# Side-chain swaps in an antibody Fv against ribosome hibernation promoting factor

The target is ribosome hibernation promoting factor from Planctomycetota, or possibly one domain of it, a protein that helps hold idle bacterial ribosomes in an inactive state. The site is a helical surface rich in lysine and arginine, with a few acidic and hydrophobic side chains among them. All structures and binding outcomes here come from a model, and none has been measured.

Target sequence: MQLTVKSRHVEVPEEIRKYAETKASKLPRFLDRISAIEFVLDQESDLWTAELIVKVDRASDFVAKETGPDRYALIDSIVEKVERQLIRHKEKVKDHHPRQNH

Starting Fv: VH: QVQLQQSGPELVKPGASVKISCKASGYTFTDYEMNWVKQRPGQGLEWIGRIIPLMDSANYSEKFKGKATLTADKSSSTAYMHLSSLTSVDSAVYFCARKPLFRRPLFGMDYWGQGTSVTVSS VL: DILLTQSPAILSVSPGERVSLSCRASQSVVLALHWYQQRTNGSPRPLIKYASTLESGIPSRFSGSGSGTDFTLNINSVESEDIADYFCQQDFGTTTTFGAGTKLELK

Backbone model:
């Protein structure tokens, strides 16, 4: 599994990189076919935009994007959004009966 | 008032099986994973595995594959661990411990059950 | 498997002393390192999460530091109630491991 943290306009501070890496390390608990994880963090004026792209073998990418003033809160939010997408995806593959996905 | 109430002590013979329960209350069961940890007398902590009840999905330490089977019943908010083919090295206290799936900051195992003593005697 | 090595195995101290307990990982766990206290006959008690964040209800004399492979638990002024076993736990990825523990005892 390959993990990258990048930005178009700024250096990503080491503390933010560590936080993103630590949060992303838990994503395989939800789905074991993850091949790559990419964080893109960028600043526009007083706001940050964070995007998380999770690539899965033989499936579409899982993506979340948010804008806000707090980089840690953004990382938390987009990781949780992708976690919920991965859970829903695994439940569909594992369970062919729709009522179990409520 | 989070509680993880484990089933009572077990005294069993070699070769038998045991099923330990961990009943959760005071929180949303499906927002957490449930971990199981072994501790032999005077020894450290060994992770056995975890179950994510929301997904009915379990992962195991390599050492405990074939020994432990983890299940959960969402309707009763109860996690179970089945231990098979017991021998003297399986005599230990077994803990359940929850860990948040979605909380921030990320937590470790933030609440532990009281432990279940399993004694395998010849 | 990520091996956690705790040192020392046993640490004898007097009340009021500052102590430092070491946990070293065989490979980087970044920030995914947690500390637990276990008193005799008790369940493990969470102390520190994410290397340095104090758990709710834990006295401020406890602190944690480190990232990557080298981590430290500090007790600024040991009290008699701090006599216990201390375990580190790594939680990077899909599996977890515990260190063998440090036993803290009074002189």

Residues are numbered sequentially along each chain, not by an antibody numbering scheme. The site spans target K18 to F30 and D76 to K94. The light chain lies along the first stretch, while the heavy chain reaches both. Each mutant is built on the current lead, initially the starting Fv, and compared with it.

## 1. Heavy-chain F102L

With heavy-chain F102L, predicted binding is essentially unchanged. The phenylalanine, in CDR-H3, rests against target E80, E83, R84 and I87, whereas the smaller leucine touches target F30 and E83. Its new hydrophobic contact with F30 may offset what the ring gives up. The starting Fv remains the current lead.

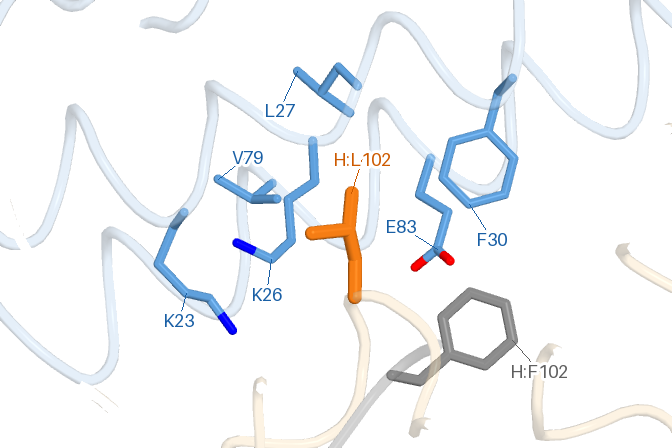
Heavy-chain F102L near target K26, F30 and E83, with the old binder laid onto the new pose, the old side chain gray, the new one orange and target residues blue. Throughout, dashed lines are the polar contacts of just the one model drawn; a bond that most other predictions lack is treated as absent in the text.

## 2. Light-chain L31V

The light-chain L31V mutant is predicted to bind more weakly. In CDR-L1, the leucine packs against target K18 and T22, with a backbone hydrogen bond to T22. The model cannot place the mutant reliably, so its contacts are unknown. Valine is shorter and branches closer to the backbone, and may not reach the helix as well. Leucine stays.

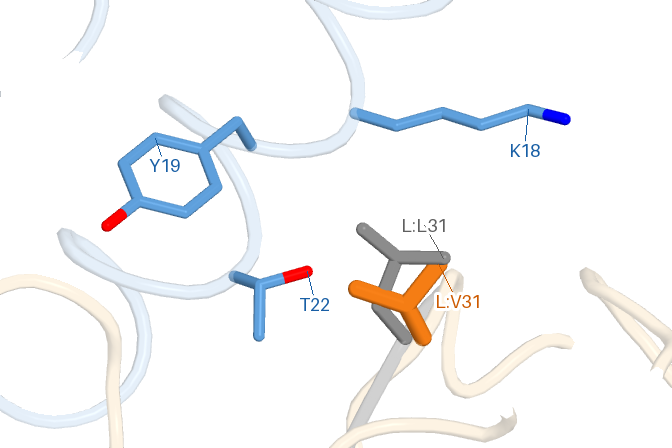
Light-chain L31V near target K18, Y19 and T22, with the mutant laid onto the earlier pose.

## 3. Heavy-chain R104S

Heavy-chain R104S improves the modelled interface. The CDR-H3 arginine lies against target D76, while the serine sits against target K26. Neighbouring contacts shift too: heavy-chain P105 meets target T22 and K23, heavy-chain L106 leaves K23, and light-chain L31 loses target T22. Removing a long, positive side chain plausibly eases both crowding and repulsion beside the target's lysines. This mutant becomes the current lead.

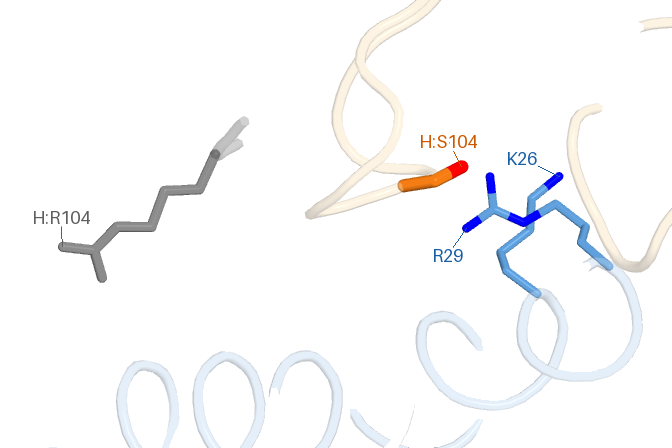
Heavy-chain R104S near target K26 and R29, with the old binder laid onto the new pose.

## 4. Heavy-chain F102L with S104 in place

On this background, heavy-chain F102L gives a poorer predicted binder. Of the ring's contacts with target E80, E83, R84 and I87, leucine keeps only E83, and this time it gains nothing from target F30. Heavy-chain S104 also loses target K26, although light-chain L31 recovers its backbone hydrogen bond to target T22. The uncompensated loss of packing may explain the difference from mutant 1. The swap is dropped.

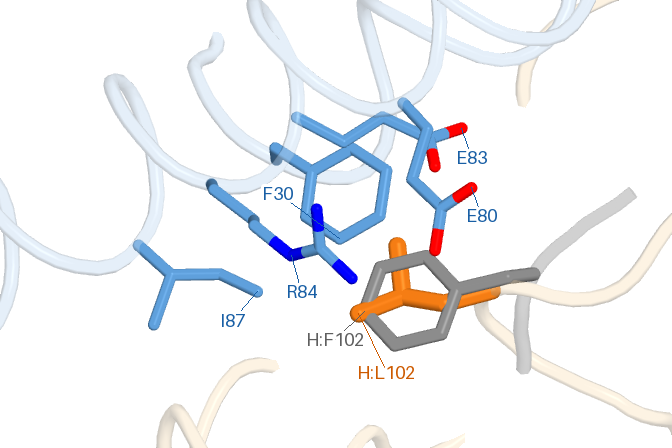
Heavy-chain F102L near target F30, E80, E83, R84 and I87.

## 5. Heavy-chain M55Y+R103P

Heavy-chain M55Y+R103P is far less likely to bind, by the model. In the current lead, M55 of CDR-H2 nestles against target F30, I87 and K90, and R103 of CDR-H3 only grazes target K23 and D76. No dependable pose emerges for the mutant. A rigid tyrosine ring might not fit where flexible methionine does, and proline could distort CDR-H3, but the effects cannot be separated. Neither swap is kept.

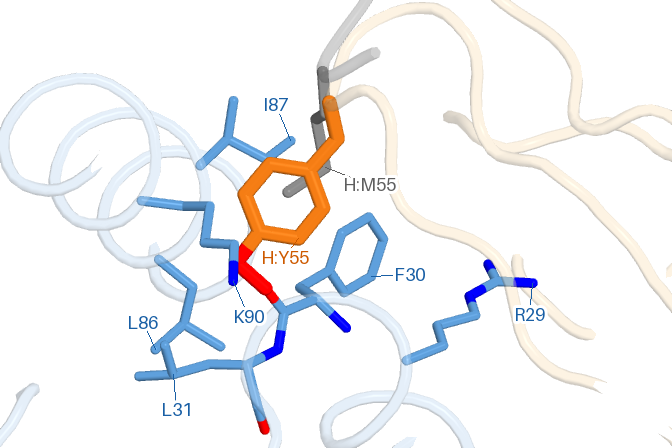
The heavy-chain M55Y swap near target F30, I87 and K90.

## 6. Heavy-chain L101N

The modelled interface deteriorates sharply with heavy-chain L101N. This CDR-H3 leucine packs on target F30 and makes a backbone hydrogen bond to target R29, whereas the mutant's placement is uncertain. Asparagine is similar in size but polar, which suggests that the aromatic ring of F30 needs a hydrophobic partner here. Leucine is retained.

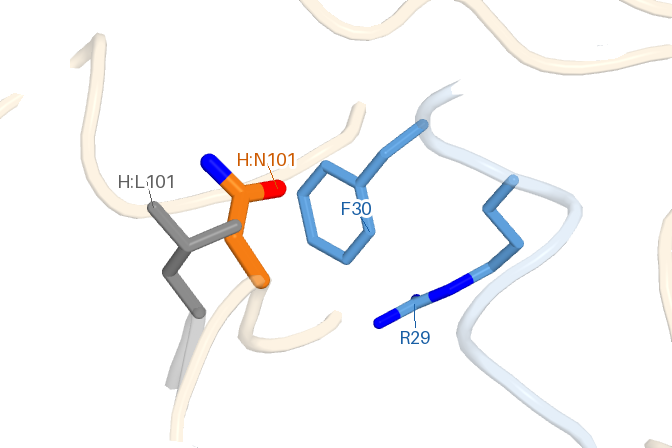
Heavy-chain L101N near target R29 and F30.

## 7. Heavy-chain R103T

The heavy-chain R103T mutant is predicted to bind more tightly. Where arginine merely brushes target K23 and D76, threonine packs against target K26, hydrogen-bonds to target E83 and forms a backbone hydrogen bond to target K23. Light-chain L31 regains target T22, while heavy-chain S104 and P105 give up the contacts they gained in mutant 3.

A short, neutral hydroxyl side chain appears to suit this spot, since it can bond to the glutamate without repelling the lysines. The current lead now carries heavy-chain R103T+R104S.

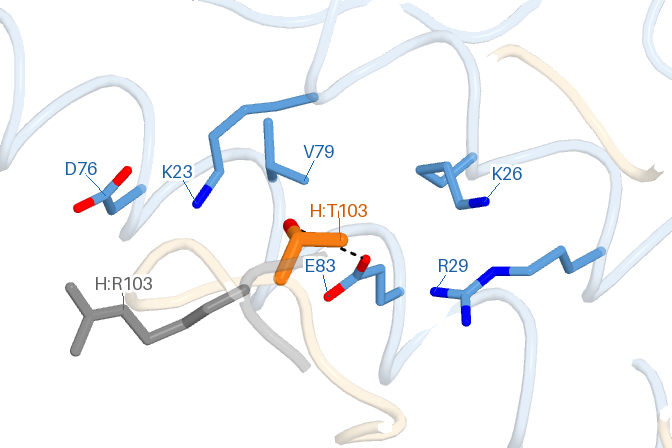
Heavy-chain R103T near target K23, K26, D76 and E83.

## 8. Heavy-chain D56Y

Heavy-chain D56Y leaves the modelled interface about as good as before. The CDR-H2 aspartate has only a glancing contact with target K94, and tyrosine makes no lasting contact with the target. The position seems too peripheral for either a charge or a ring to matter much. The swap is not adopted.

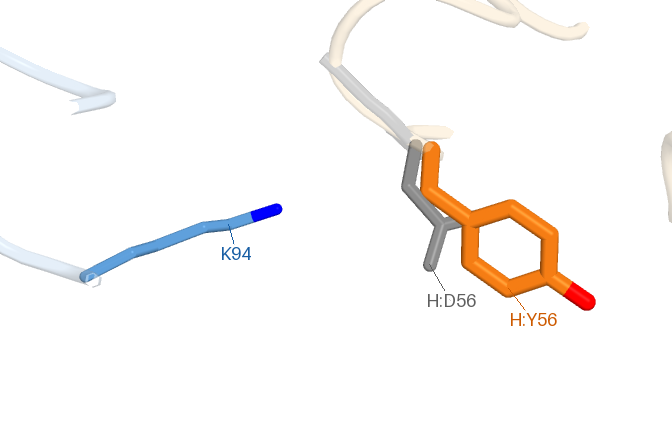
Heavy-chain D56Y near target K94.

## 9. Heavy-chain E33Y + light-chain T94W

Heavy-chain E33Y + light-chain T94W is predicted to bind much worse. Both original residues engage target R29: E33 of CDR-H1 forms a salt bridge with it, and T94 of CDR-L3 packs against it and target P28. The model finds no trustworthy arrangement for the mutant. Tyrosine removes the arginine's counter-charge and tryptophan may crowd it, so either or both could be responsible. Both are discarded.

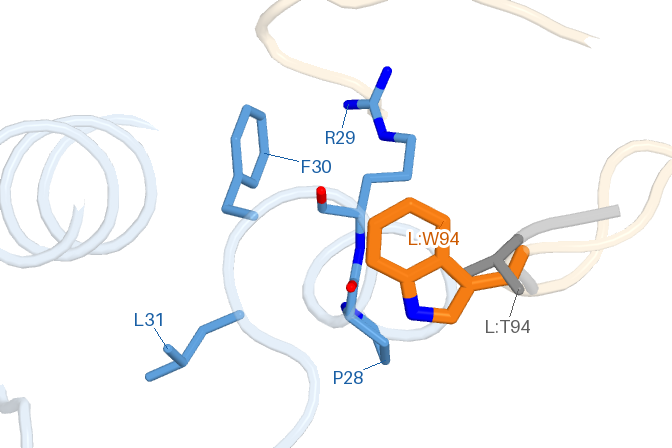
The light-chain T94W swap near target P28, R29 and F30, with the mutant laid onto the earlier pose.

## 10. Heavy-chain S104Y

Heavy-chain S104Y weakens predicted binding. Serine touches target D76 in the current lead, and tyrosine does the same. Elsewhere, heavy-chain T103 gains a hydrogen bond to target K23, and heavy-chain M55 loses a backbone hydrogen bond to target K94. These contacts do not clearly explain the result, but serine's advantage over both arginine and tyrosine suggests that a small side chain fits best. Serine stays.

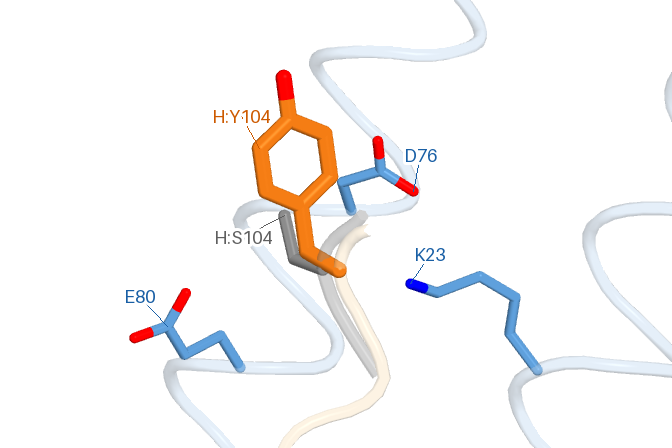
Heavy-chain S104Y near target K23, D76 and E80.

## 11. Heavy-chain F102I

The heavy-chain F102I mutant is predicted to bind about as well as the current lead. Isoleucine keeps the ring's contacts with target E80 and R84 but not those with E83 and I87. Heavy-chain L54 also loses target I87, while heavy-chain T103 adds a hydrogen bond to target K23. A smaller hydrophobic residue seems tolerable here but offers no advantage, and phenylalanine remains.

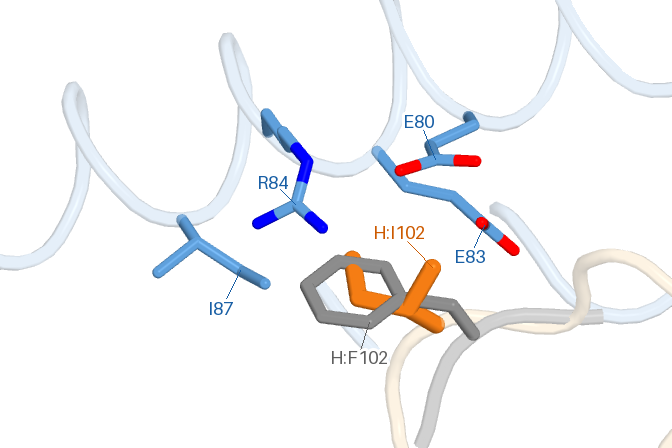
Heavy-chain F102I near target E80, E83, R84 and I87.

## 12. Heavy-chain F107R + light-chain T96D

Heavy-chain F107R + light-chain T96D yields a better predicted binder. Neither position, in CDR-H3 and CDR-L3 respectively, touches the target consistently before or after the swaps. The gains lie elsewhere: light-chain Y50 packs on target K26, and light-chain G93 forms a backbone-to-backbone hydrogen bond with target S25.

The effect is therefore probably indirect. The new opposite charges might help position the loops, but no such pairing is established, and neither swap can be credited alone. Both enter the current lead.

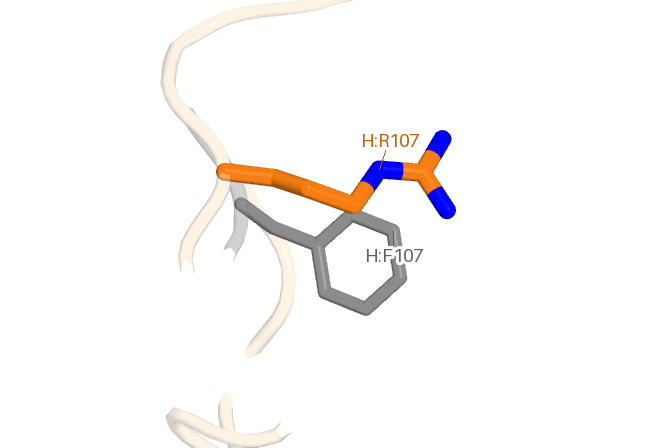
The heavy-chain F107R swap, with no target residue close enough to be drawn.

## 13. Light-chain V30K+D91E

By the model, light-chain V30K+D91E is less likely to bind. Valine in CDR-L1 packs on target K18 and E21, whereas lysine forms a salt bridge with E21 but loses K18. In CDR-L3, glutamate preserves aspartate's salt bridge and backbone hydrogen bond to target K26. Light-chain Y50 loses K26, and the bond from light-chain G93 to target S25 no longer joins backbone to backbone.

The added salt bridge is not enough. Lysine may be unwelcome beside target K18, or the longer glutamate may shift CDR-L3. The pair is not carried forward.

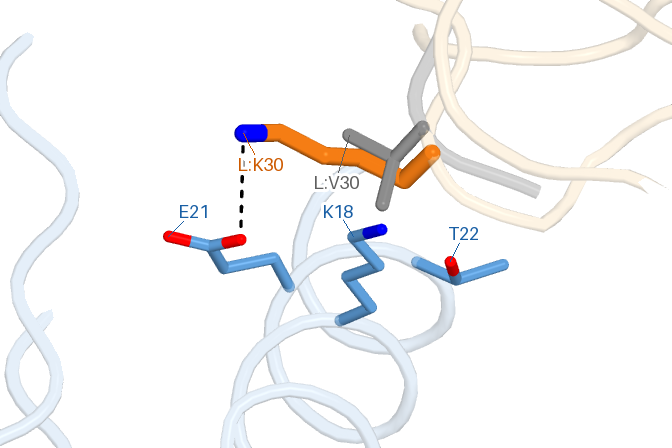
The light-chain V30K swap near target K18, E21 and T22.

## 14. Heavy-chain E33Y + light-chain G93S

Predicted binding is much weaker with heavy-chain E33Y + light-chain G93S. The glutamate's salt bridge to target R29 and the glycine's backbone hydrogen bond to target S25 both disappear, and the new residues only skim R29. Both mutants containing E33Y fare badly, which points to the salt bridge, although that swap is never tested alone. Serine may also restrict a backbone shape that glycine allows. The current lead stands.

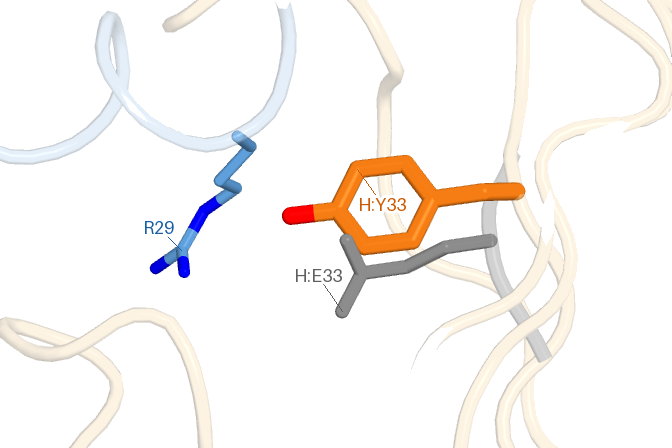
The heavy-chain E33Y swap near target R29.

## 15. Heavy-chain F102L with T103 and R107 in place

Here heavy-chain F102L makes no appreciable difference to predicted binding. The ring touches target E83, R84 and I87, while leucine touches E80 and E83. Heavy-chain T103 gains packing against target E83, perhaps making up for the loss. The cost of leucine thus appears to depend on the surrounding loop. Phenylalanine is kept.

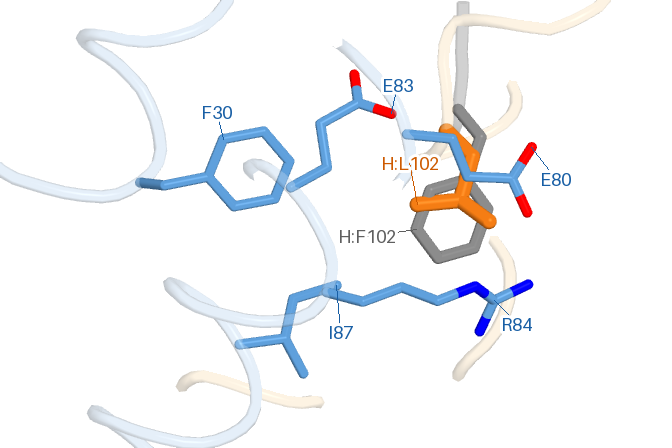
Heavy-chain F102L near target F30, E80, E83, R84 and I87.

## 16. Heavy-chain M55L

Heavy-chain M55L is a comparable predicted binder to the current lead. Leucine reproduces methionine's packing against target F30, I87 and K90, although heavy-chain L101 loses its backbone hydrogen bond to target R29. Either aliphatic side chain seems able to cover this patch. The swap is not adopted.

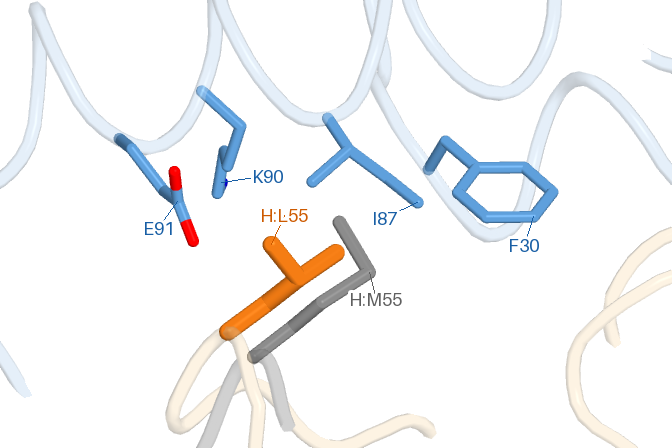
Heavy-chain M55L near target F30, I87, K90 and E91.

## The final design

The best design overall is mutant 12, which carries heavy-chain R103T+R104S+F107R and light-chain T96D. It is predicted to bind far better than the starting Fv, and the model is confident in its interface.

Final Fv: VH: QVQLQQSGPELVKPGASVKISCKASGYTFTDYEMNWVKQRPGQGLEWIGRIIPLMDSANYSEKFKGKATLTADKSSSTAYMHLSSLTSVDSAVYFCARKPLFTSPLRGMDYWGQGTSVTVSS VL: DILLTQSPAILSVSPGERVSLSCRASQSVVLALHWYQQRTNGSPRPLIKYASTLESGIPSRFSGSGSGTDFTLNINSVESEDIADYFCQQDFGTTDTFGAGTKLELK

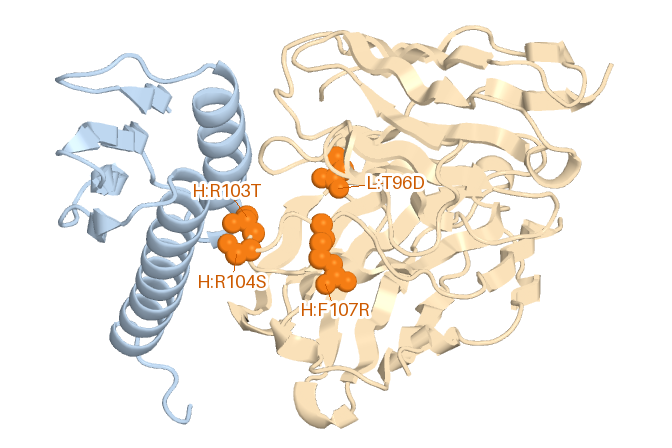
The whole final complex, with the target pale blue, the binder pale orange and the side chains that differ from the start shown as orange spheres.

## What this target wants from a binder

The predictions favor hydrophobic cover over target F30 and I87, supplied by heavy-chain L54, M55, L101 and F102. Position 55 accepts methionine or leucine, and no replacement tried at 102 beats phenylalanine. Beside target K23, K26 and E83, they favor small hydroxyl side chains at heavy-chain 103 and 104.

The best-predicted design also pairs heavy-chain E33 with target R29 and light-chain D91 with target K26. Light-chain L31 packs on target K18 and T22, and light-chain G93 bonds to the backbone of target S25. Heavy-chain R107 and light-chain D96 are favored as a pair, apparently acting indirectly.

The model argues against arginine at heavy-chain 103 or 104, bulk at 104, polar asparagine at 101 and a shorter side chain at light-chain 31. Aromatic replacements at heavy-chain 33 and 55 and light-chain 94 are also suspect, though they are seen only in combination with other swaps.